# Editing an antibody Fv against a bacterial DUF4160 domain-containing protein

The target, a DUF4160 domain-containing protein: MPVLCRFYGIVIRMYFQQAEHNPSHIHALYDEEMAAINIRTGEIIEGHLPPKALAMVREWIGIHRNDLLNIWKTQEFRALSPLE

The starting Fv, with VH and VL each numbered sequentially: VH: EVQLQESGPSLVKPSQTLSLTCSVTGDINRHDLWSWIRKFPGNKLEYMGYIDHQGNTFYHPSLKSRISITRDTSKNQHYLQLSSVTTEDTATYYCANEEFDYWGEGTLVTVSA VL: DIVLTQSPATLSVTPGDSVSLSCRASQSVGSFLHWYQQKSHESPRLLIKYASTRESGIPSRFSGSGSGTDFTLSINSVETEDFGMYFCQQIFTATPTFGGGTKLEIK

Predicted structure:
């Protein structure tokens, strides 16, 4: 599955999707923990992350929300800048 | 870290349904989804689709009318069903993980009258 | 679908030679391109991910370069274990596609 970004030991993926009714989301991996996170709300859909990793992922989503929603809609994947 | 193994019939008649199993062992909970890929005679590879641990599926559009991917989480098995097969479905079938860094050994399925 | 054209179809070399394998995409795939090795009777082995990142455990003689439409897999000083098929794959779209392969064979 396409990796969009890596930062601070966190890996951000977006899966191939066909169903437009699914909430837009990314998958974050940190230290073998994985979470699916809603792009629009930052809510965890499934899984868990440590609080500091989750906060960083939510900040990163906020910076890139429009780009992430565009990638989700087009399914044309591209890398996005890491969190500073 | 994981091992994958495909199994199922090696010979299927045209118009029948091809049914394969992917058995997964090892550190399964670190992997979020399992894909099916096939390799035709002549070295052409085709991505078929996936199932994730939530049961969500994705199917290649060219196969969407004929393909079904299912799972049995109690057995750590994933199943490929491809209906209405023809000789053009003759291929080696593989299962792989989400990053394509772990693959099964593959199983050859021949579709012949 | 995005077509990946690999060239040459067959490359005959002596161990110790350095080689480059080409993969050309019908449209830009950014850096969303992987390289695989597949030896006879084996499953594909991921070598290079995202155009240039070597997978863990892959020898340093393998390297990848390129972006957009033109990609290269380089093997510095081919070893006897390197003979086999090489495939590129794009994951730029939800319909990933593979190249037709390059056969690396002993001269």
């Amino acid at each position: 599955m396409p990796v969009l970004c890596r930062f601070y030991g966190i890996v951000i993926r977006m899966y191939f999707q066909q169903a437009e009714h699914n909430p837009s989301h990314i998958h974050a991996l940190y230290d073998e923990e994985m979470a699916a996170i809603n792009i629009r709300t930052g809510e965890i859909i499934e899984g868990h992350l440590p609080p500091k990793a989750l906060a960083m992922v939510r900040e990163w989503i906020g910076i890139h929300r429009n780009d992430l929603l565009n990638i989700w809609k087009t399914q044309e994947f591209r890398a996005l800048s890491p969190l500073e | 870290e994981v091992q994958l193994q495909e199994s199922g019939p090696s010979l299927v008649k045209p118009s029948q349904t091809l049914s394969l199993t992917c058995s997964v062992t090892g550190d399964i909970n670190r992997h979020d989804l399992w894909s099916w890929i096939r390799k035709f005679p002549g070295n052409k590879l085709e991505y078929m689709g996936y199932i994730d641990h939530q049961g969500n599926t994705f199917y290649h559009p060219s196969l969407k009318s004929r393909i079904s991917i299912t799972r049995d989480t109690s057995k750590n098995q994933h199943y490929l069903q491809l209906s209405s097969v023809t000789t053009e479905d003759t291929a080696t079938y593989y299962c792989a993980n989400e990053e394509f860094d772990y693959w099964g050994e593959g199983t050859l399925v021949t579709v012949s009258a | 679908d995005i077509v990946l054209t690999q060239s040459p179809a067959t490359l005959s070399v002596t161990p110790g030679d350095s080689v480059s394998l080409s993969c050309r995409a019908s449209q830009s795939v950014g850096s969303f391109l992987h390289w695989y090795q597949q030896k006879s009777h084996e499953s594909p082995r991921l070598l290079i991910k995202y155009a240039s990142t070597r997978e863990s455990g892959i020898p340093s003689r393998f390297s990848g370069s390129g972006s957009g439409t033109d990609f290269t897999l380089s093997i510095n000083s081919v070893e006897t274990e390197d003979f086999g098929m090489y495939f590129c794959q794009q994951i730029f779209t939800a319909t990933p596609t593979f190249g037709g392969g390059t056969k690396l064979e002993i001269k």

The structures here are computed, and so is every verdict on binding drawn from their interfaces; nothing is measured.

## The VH loops around target R13

The first design, VH E99T, is predicted to diminish binding sharply. In the starting Fv, this CDR-H3 glutamate lies against target R13 and forms a salt bridge with it. Threonine is short and neutral, and the variant yields no reliable model of the complex. Losing the charge partner for R13 is the likely cause.

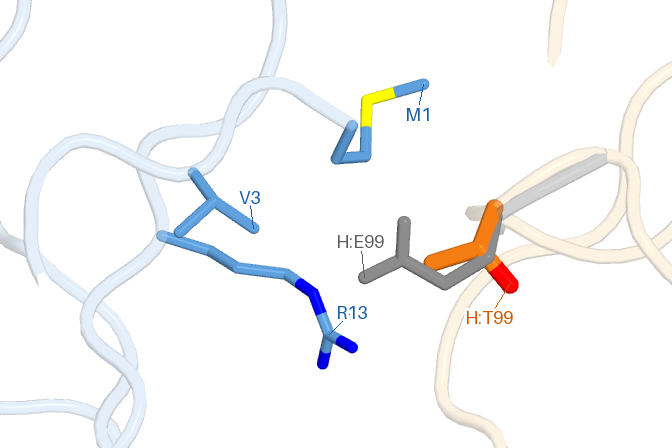
VH E99T laid onto the earlier pose near target M1, V3 and R13, with the old side chain gray, the new one orange and target residues blue. Dashes in these pictures mark polar contacts in a single prediction; the description keeps to bonds found in a majority of the models.

With VH D32E/VL K49A, the modelled interaction gets stronger. VH D32 in CDR-H1 touches target Y15 and M34 and hydrogen bonds to Y15. Glutamate keeps all that and, being a carbon longer, also reaches R13 for a salt bridge. In the VL framework, alanine removes a positive charge near target R6 and makes no lasting contact itself. VH Q54 loses its hydrogen bond to target E46.

Both edits make electrostatic sense, but their contributions can't be separated. This design becomes the parent sequence.

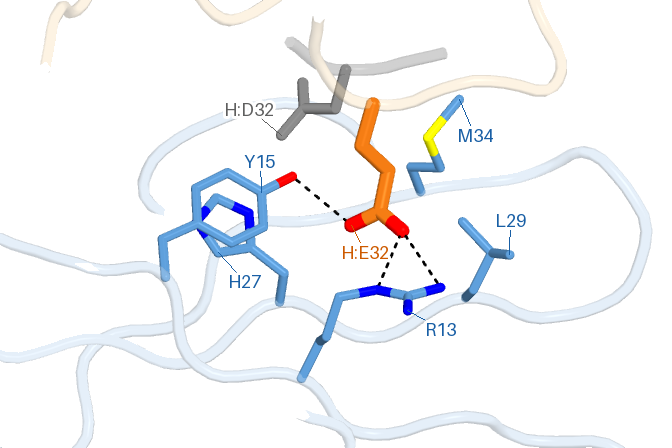
VH D32E beside target R13, Y15, H27, L29 and M34.

VH E32L brings a large predicted loss. Leucine still rests on target Y15 and M34, but can neither pair with R13 nor hydrogen bond to Y15. A salt bridge that VH E99 makes to target R6 in the parent sequence also goes, while the VH Q54 bond to target E46 returns. Nonpolar contact alone apparently can't replace the carboxylate.

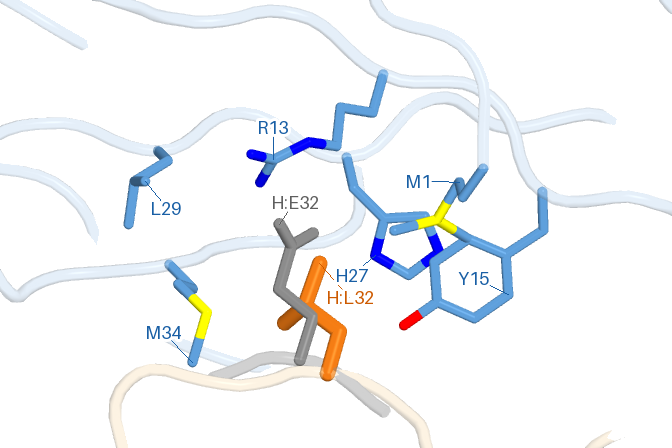
VH E32L among target M1, R13, Y15, H27, L29 and M34.

VH Y59F/E98Y underperforms badly in silico. In the parent sequence, both positions hydrogen bond through their backbones: Y59 in CDR-H2 to target Q18, and E98 in CDR-H3 to the main chain of target M1. The variant has no dependable pose. Trading an acid for a ring is the more drastic change, but this design can't assign the blame.

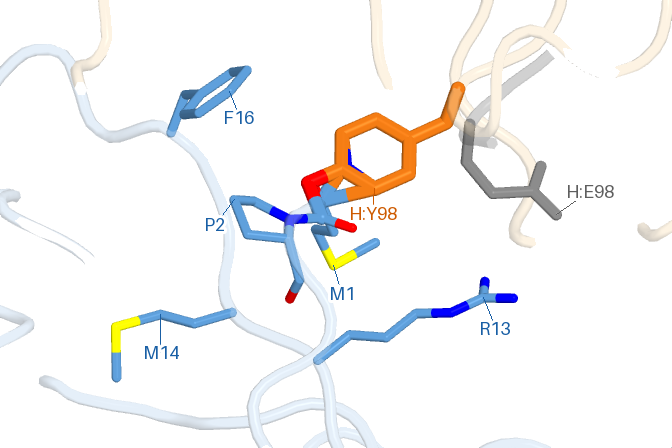
VH E98Y with target M1, P2, R13, M14 and F16.

## The VL aromatics and the target's terminal loops

VL F92D is expected to reduce affinity greatly. The CDR-L3 phenylalanine lies against target E76 and F77, and its backbone hydrogen bonds to that of F77. With aspartate, the model can't place the Fv with confidence. The edit removes a broad packing surface and could put a negative charge near E76, and both plausibly hurt.

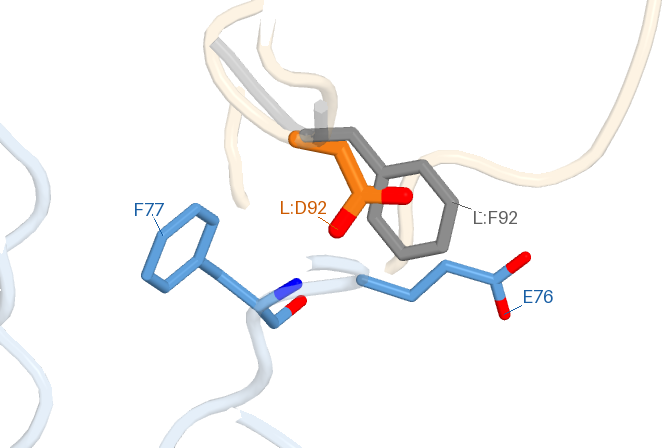
VL F92D next to target E76 and F77.

For VL F32N, the modelled interaction gets much weaker. This CDR-L1 ring touches target P2, F77 and R78, spanning the loops at both ends of the target chain. No trustworthy pose emerges with asparagine, which is probably too small and polar to cover the proline and phenylalanine.

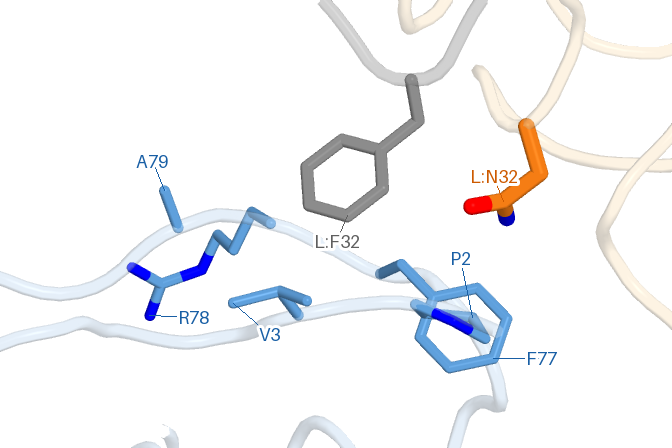
VL F32N near target P2, V3, F77, R78 and A79.

VH E98D is predicted to diminish binding by a wide margin. Aspartate keeps the main-chain hydrogen bond to target M1 and even adds a salt bridge to R13, so the contacts don't explain the result. Glutamate's length may matter to the shape of CDR-H3, though that is a guess.

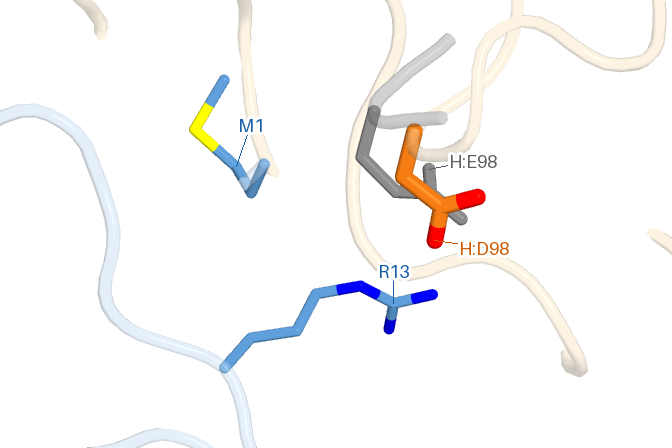
VH E98D alongside target M1 and R13.

VL Y50F gives a steep predicted loss. The CDR-L2 tyrosine sits against target V3 and hydrogen bonds to its backbone, whereas the phenylalanine variant has no convincing pose. Only the hydroxyl is removed, which suggests that this hydrogen bond helps anchor the target's N-terminal loop.

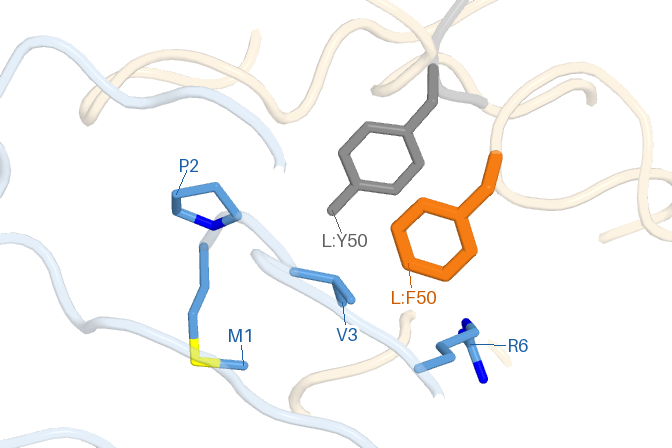
VL Y50F with target M1, P2, V3 and R6.

VL F92L also falls far short of the parent sequence in silico. Leucine preserves the backbone bond to target F77 but gives up the packing against E76 and F77, and VH E99 loses its salt bridge to target R6. Since leucine is uncharged, repulsion can't be the whole story at this position. The large, flat ring itself seems to matter.

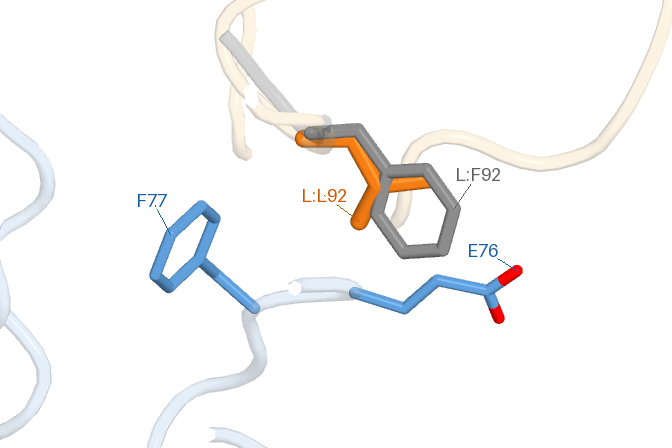
VL F92L beside target E76 and F77.

VH E98W is expected to reduce affinity drastically. Where glutamate allows a main-chain bond to target M1, tryptophan leaves the complex without a credible pose. Crowding is possible, but the smaller aspartate fails too, so the site appears to need something close to glutamate in size and chemistry.

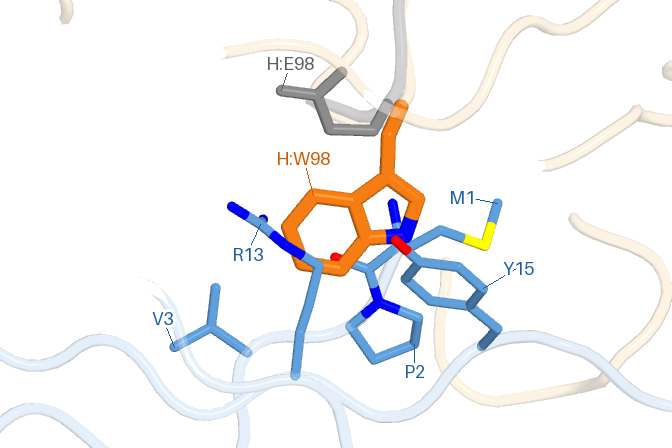
VH E98W laid onto the earlier pose, with target M1, P2, V3, R13 and Y15.

## The VH loops from target Q18 to E32

VH Y59S leaves predicted binding about the same. Serine makes the same backbone hydrogen bond to target Q18 as tyrosine, so the ring looks dispensable. That hints that E98Y causes the loss in VH Y59F/E98Y, although Y59F is never tested alone. The parent sequence keeps Y59.

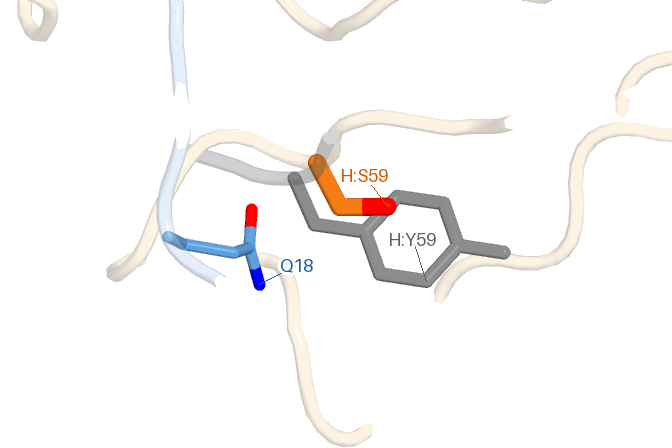
VH Y59S near target Q18.

VH H31F performs on a par with the parent sequence in silico and is not kept. Histidine and phenylalanine at this CDR-H1 position both only graze target M34, so a more hydrophobic ring presumably has little to bury itself against.

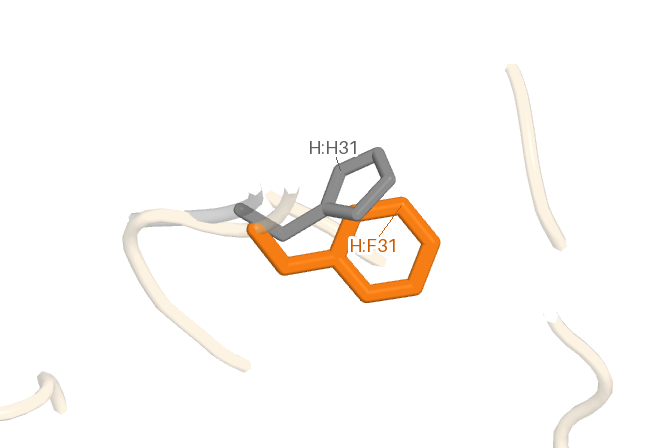
VH H31F, with no target residue close enough to be drawn.

VH E99D is predicted to boost binding. Glutamate here forms salt bridges to target R6 and R13 and lies against R13, while aspartate keeps only the R13 bridge. Elsewhere, VH R30 gains a salt bridge to target D31. The shorter acid may let the VH loops settle more favorably while retaining the charge that threonine lacks, and the R6 bridge appears expendable. The edit joins VH D32E/VL K49A in the parent sequence.

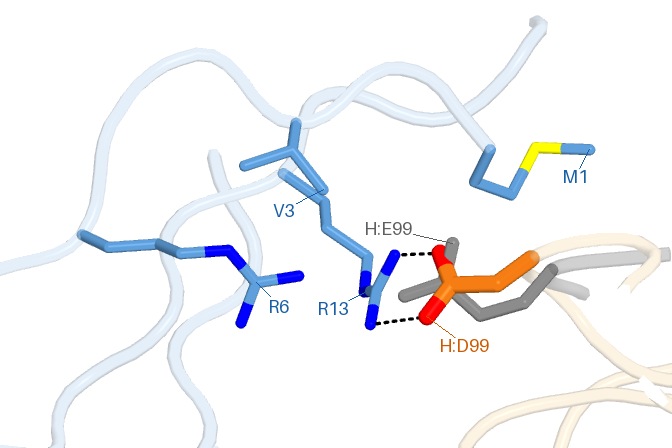
VH E99D with target M1, V3, R6 and R13.

With VH N29H, expected affinity is essentially unchanged. Asparagine in CDR-H1 rests against target E32, whereas histidine just brushes target E32 and M34. This peripheral contact seems to contribute little, and N29 stays.

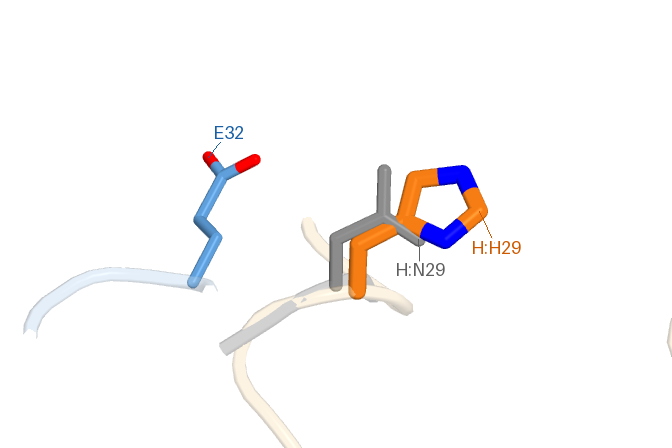
VH N29H beside target E32.

## The loops around the rim

VH Y59W/VL F32W underperforms the parent sequence in silico. VH W59 loses the backbone bond to target Q18 and hardly reaches that residue. VL W32 retains the contacts with target P2, F77 and R78, extends to V3 and A79, and hydrogen bonds to the F77 backbone. VL I91 also picks up target F16.

The lost Q18 bond could be responsible, or the larger VL ring could fit poorly despite touching more of the target. Neither edit is isolated, and neither is kept.

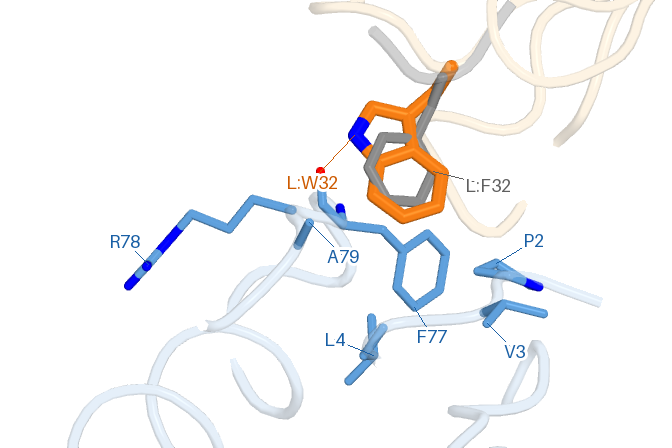
VL F32W among target P2, V3, L4, F77, R78 and A79.

VH R30K makes no real difference to the modelled interaction. Arginine in CDR-H1 forms salt bridges to target D31 and E32, while lysine merely lies against E32. VH D27 also stops sitting close to the like charge of target E32, which may offset the loss. Alternatively, these bridges may be worth little, which would make the D31 bridge a doubtful explanation for the predicted gain from VH E99D. R30 is retained.

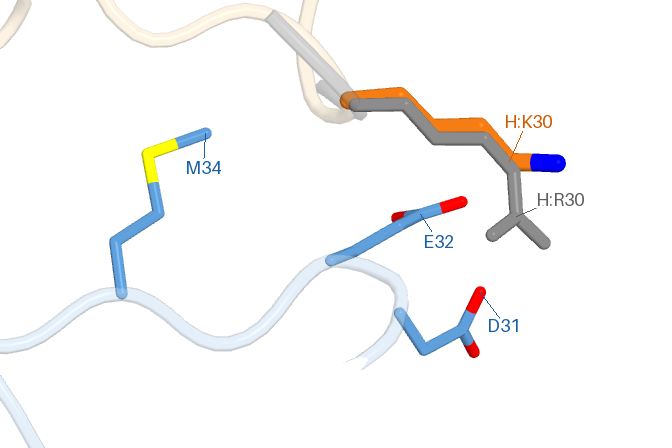
VH R30K near target D31, E32 and M34.

VH D27N yields neither a predicted gain nor a loss. The CDR-H1 aspartate is close to the negative charge of target E32, and neutral asparagine makes no persistent target contact. The repulsion is probably mild, as it often is where water can screen the charges. D27 stays.

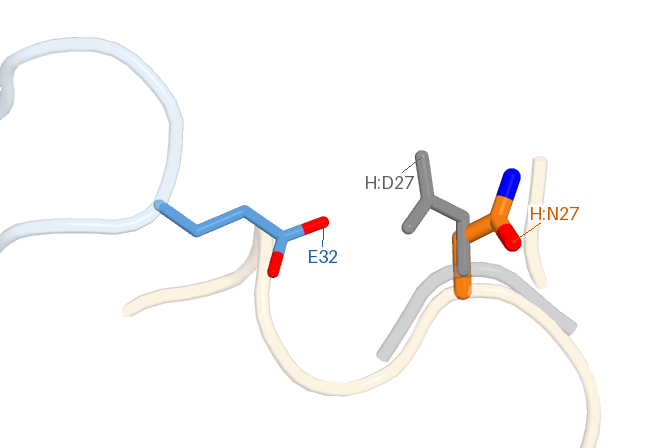
VH D27N with target E32.

VL F92P is predicted to diminish binding severely. Proline keeps the backbone bond to target F77 and still touches that residue, but loses E76. VL A94 also comes away from target F16, while VL F32 gains contact with A79. As with leucine, the main-chain bond seems insufficient without the aromatic ring, and proline's rigidity may further disturb CDR-L3.

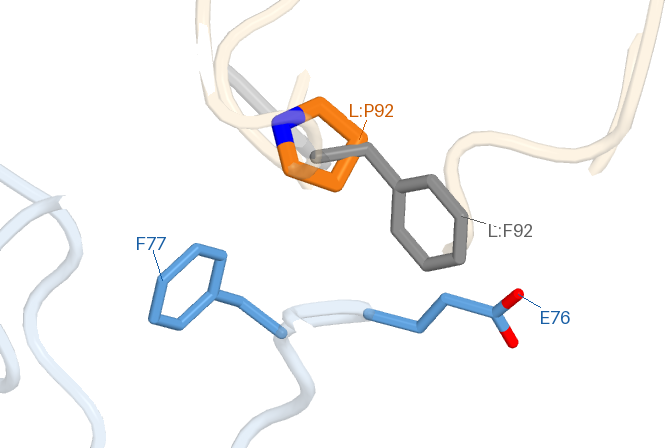
VL F92P next to target E76 and F77.

## The whole interface

The best design overall carries VH D32E/E99D and VL K49A. It far outperforms the starting Fv in silico, and its interface is modelled with confidence.

Its sequence: VH: EVQLQESGPSLVKPSQTLSLTCSVTGDINRHELWSWIRKFPGNKLEYMGYIDHQGNTFYHPSLKSRISITRDTSKNQHYLQLSSVTTEDTATYYCANEDFDYWGEGTLVTVSA VL: DIVLTQSPATLSVTPGDSVSLSCRASQSVGSFLHWYQQKSHESPRLLIAYASTRESGIPSRFSGSGSGTDFTLSINSVETEDFGMYFCQQIFTATPTFGGGTKLEIK

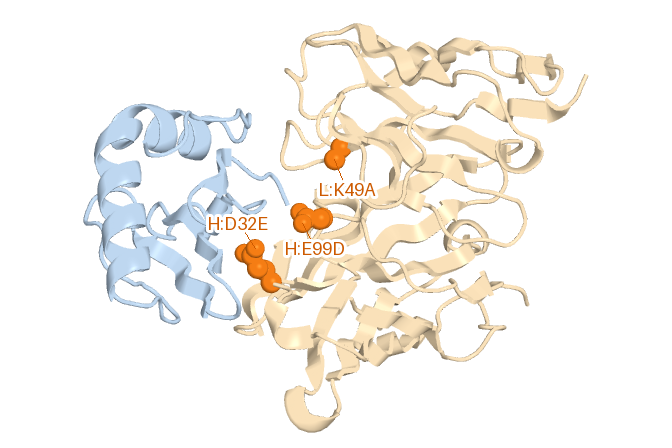
The final complex, with the target pale blue, the Fv pale orange and side chains that differ from the start as orange spheres.

The predictions favor a binder that meets target R13 with acids of the right length. At VH 99 that means aspartate. At VH 32 it means glutamate, which also hydrogen bonds to target Y15 and lies against L29 and M34. A neutral alanine at VL 49, replacing the lysine near target R6, is part of the favored design, though its own contribution is unknown.

At the target's terminal loops, the models favor aromatics: VL F32 across P2, F77 and R78, VL F92 against E76 and F77, and VL Y50, hydroxyl included, at V3. They also favor keeping VH E98, whose backbone binds target M1, for reasons the contacts leave unclear. Target F16 is surrounded by VH Y47 and F58 and VL A94 and P96, but those positions are untested.

VH 27, 29, 30 and 31 tolerate the edits tried with no predicted gain, as does VH 59 with serine, which preserves the backbone bond to target Q18. The predictions argue against neutralizing VH 32 or 99, shortening VH E98 or making it aromatic, and stripping the VL rings or the VL Y50 hydroxyl. They also warn against judging an edit by added contacts, since VH E98D gains a salt bridge and still comes out as a large predicted loss.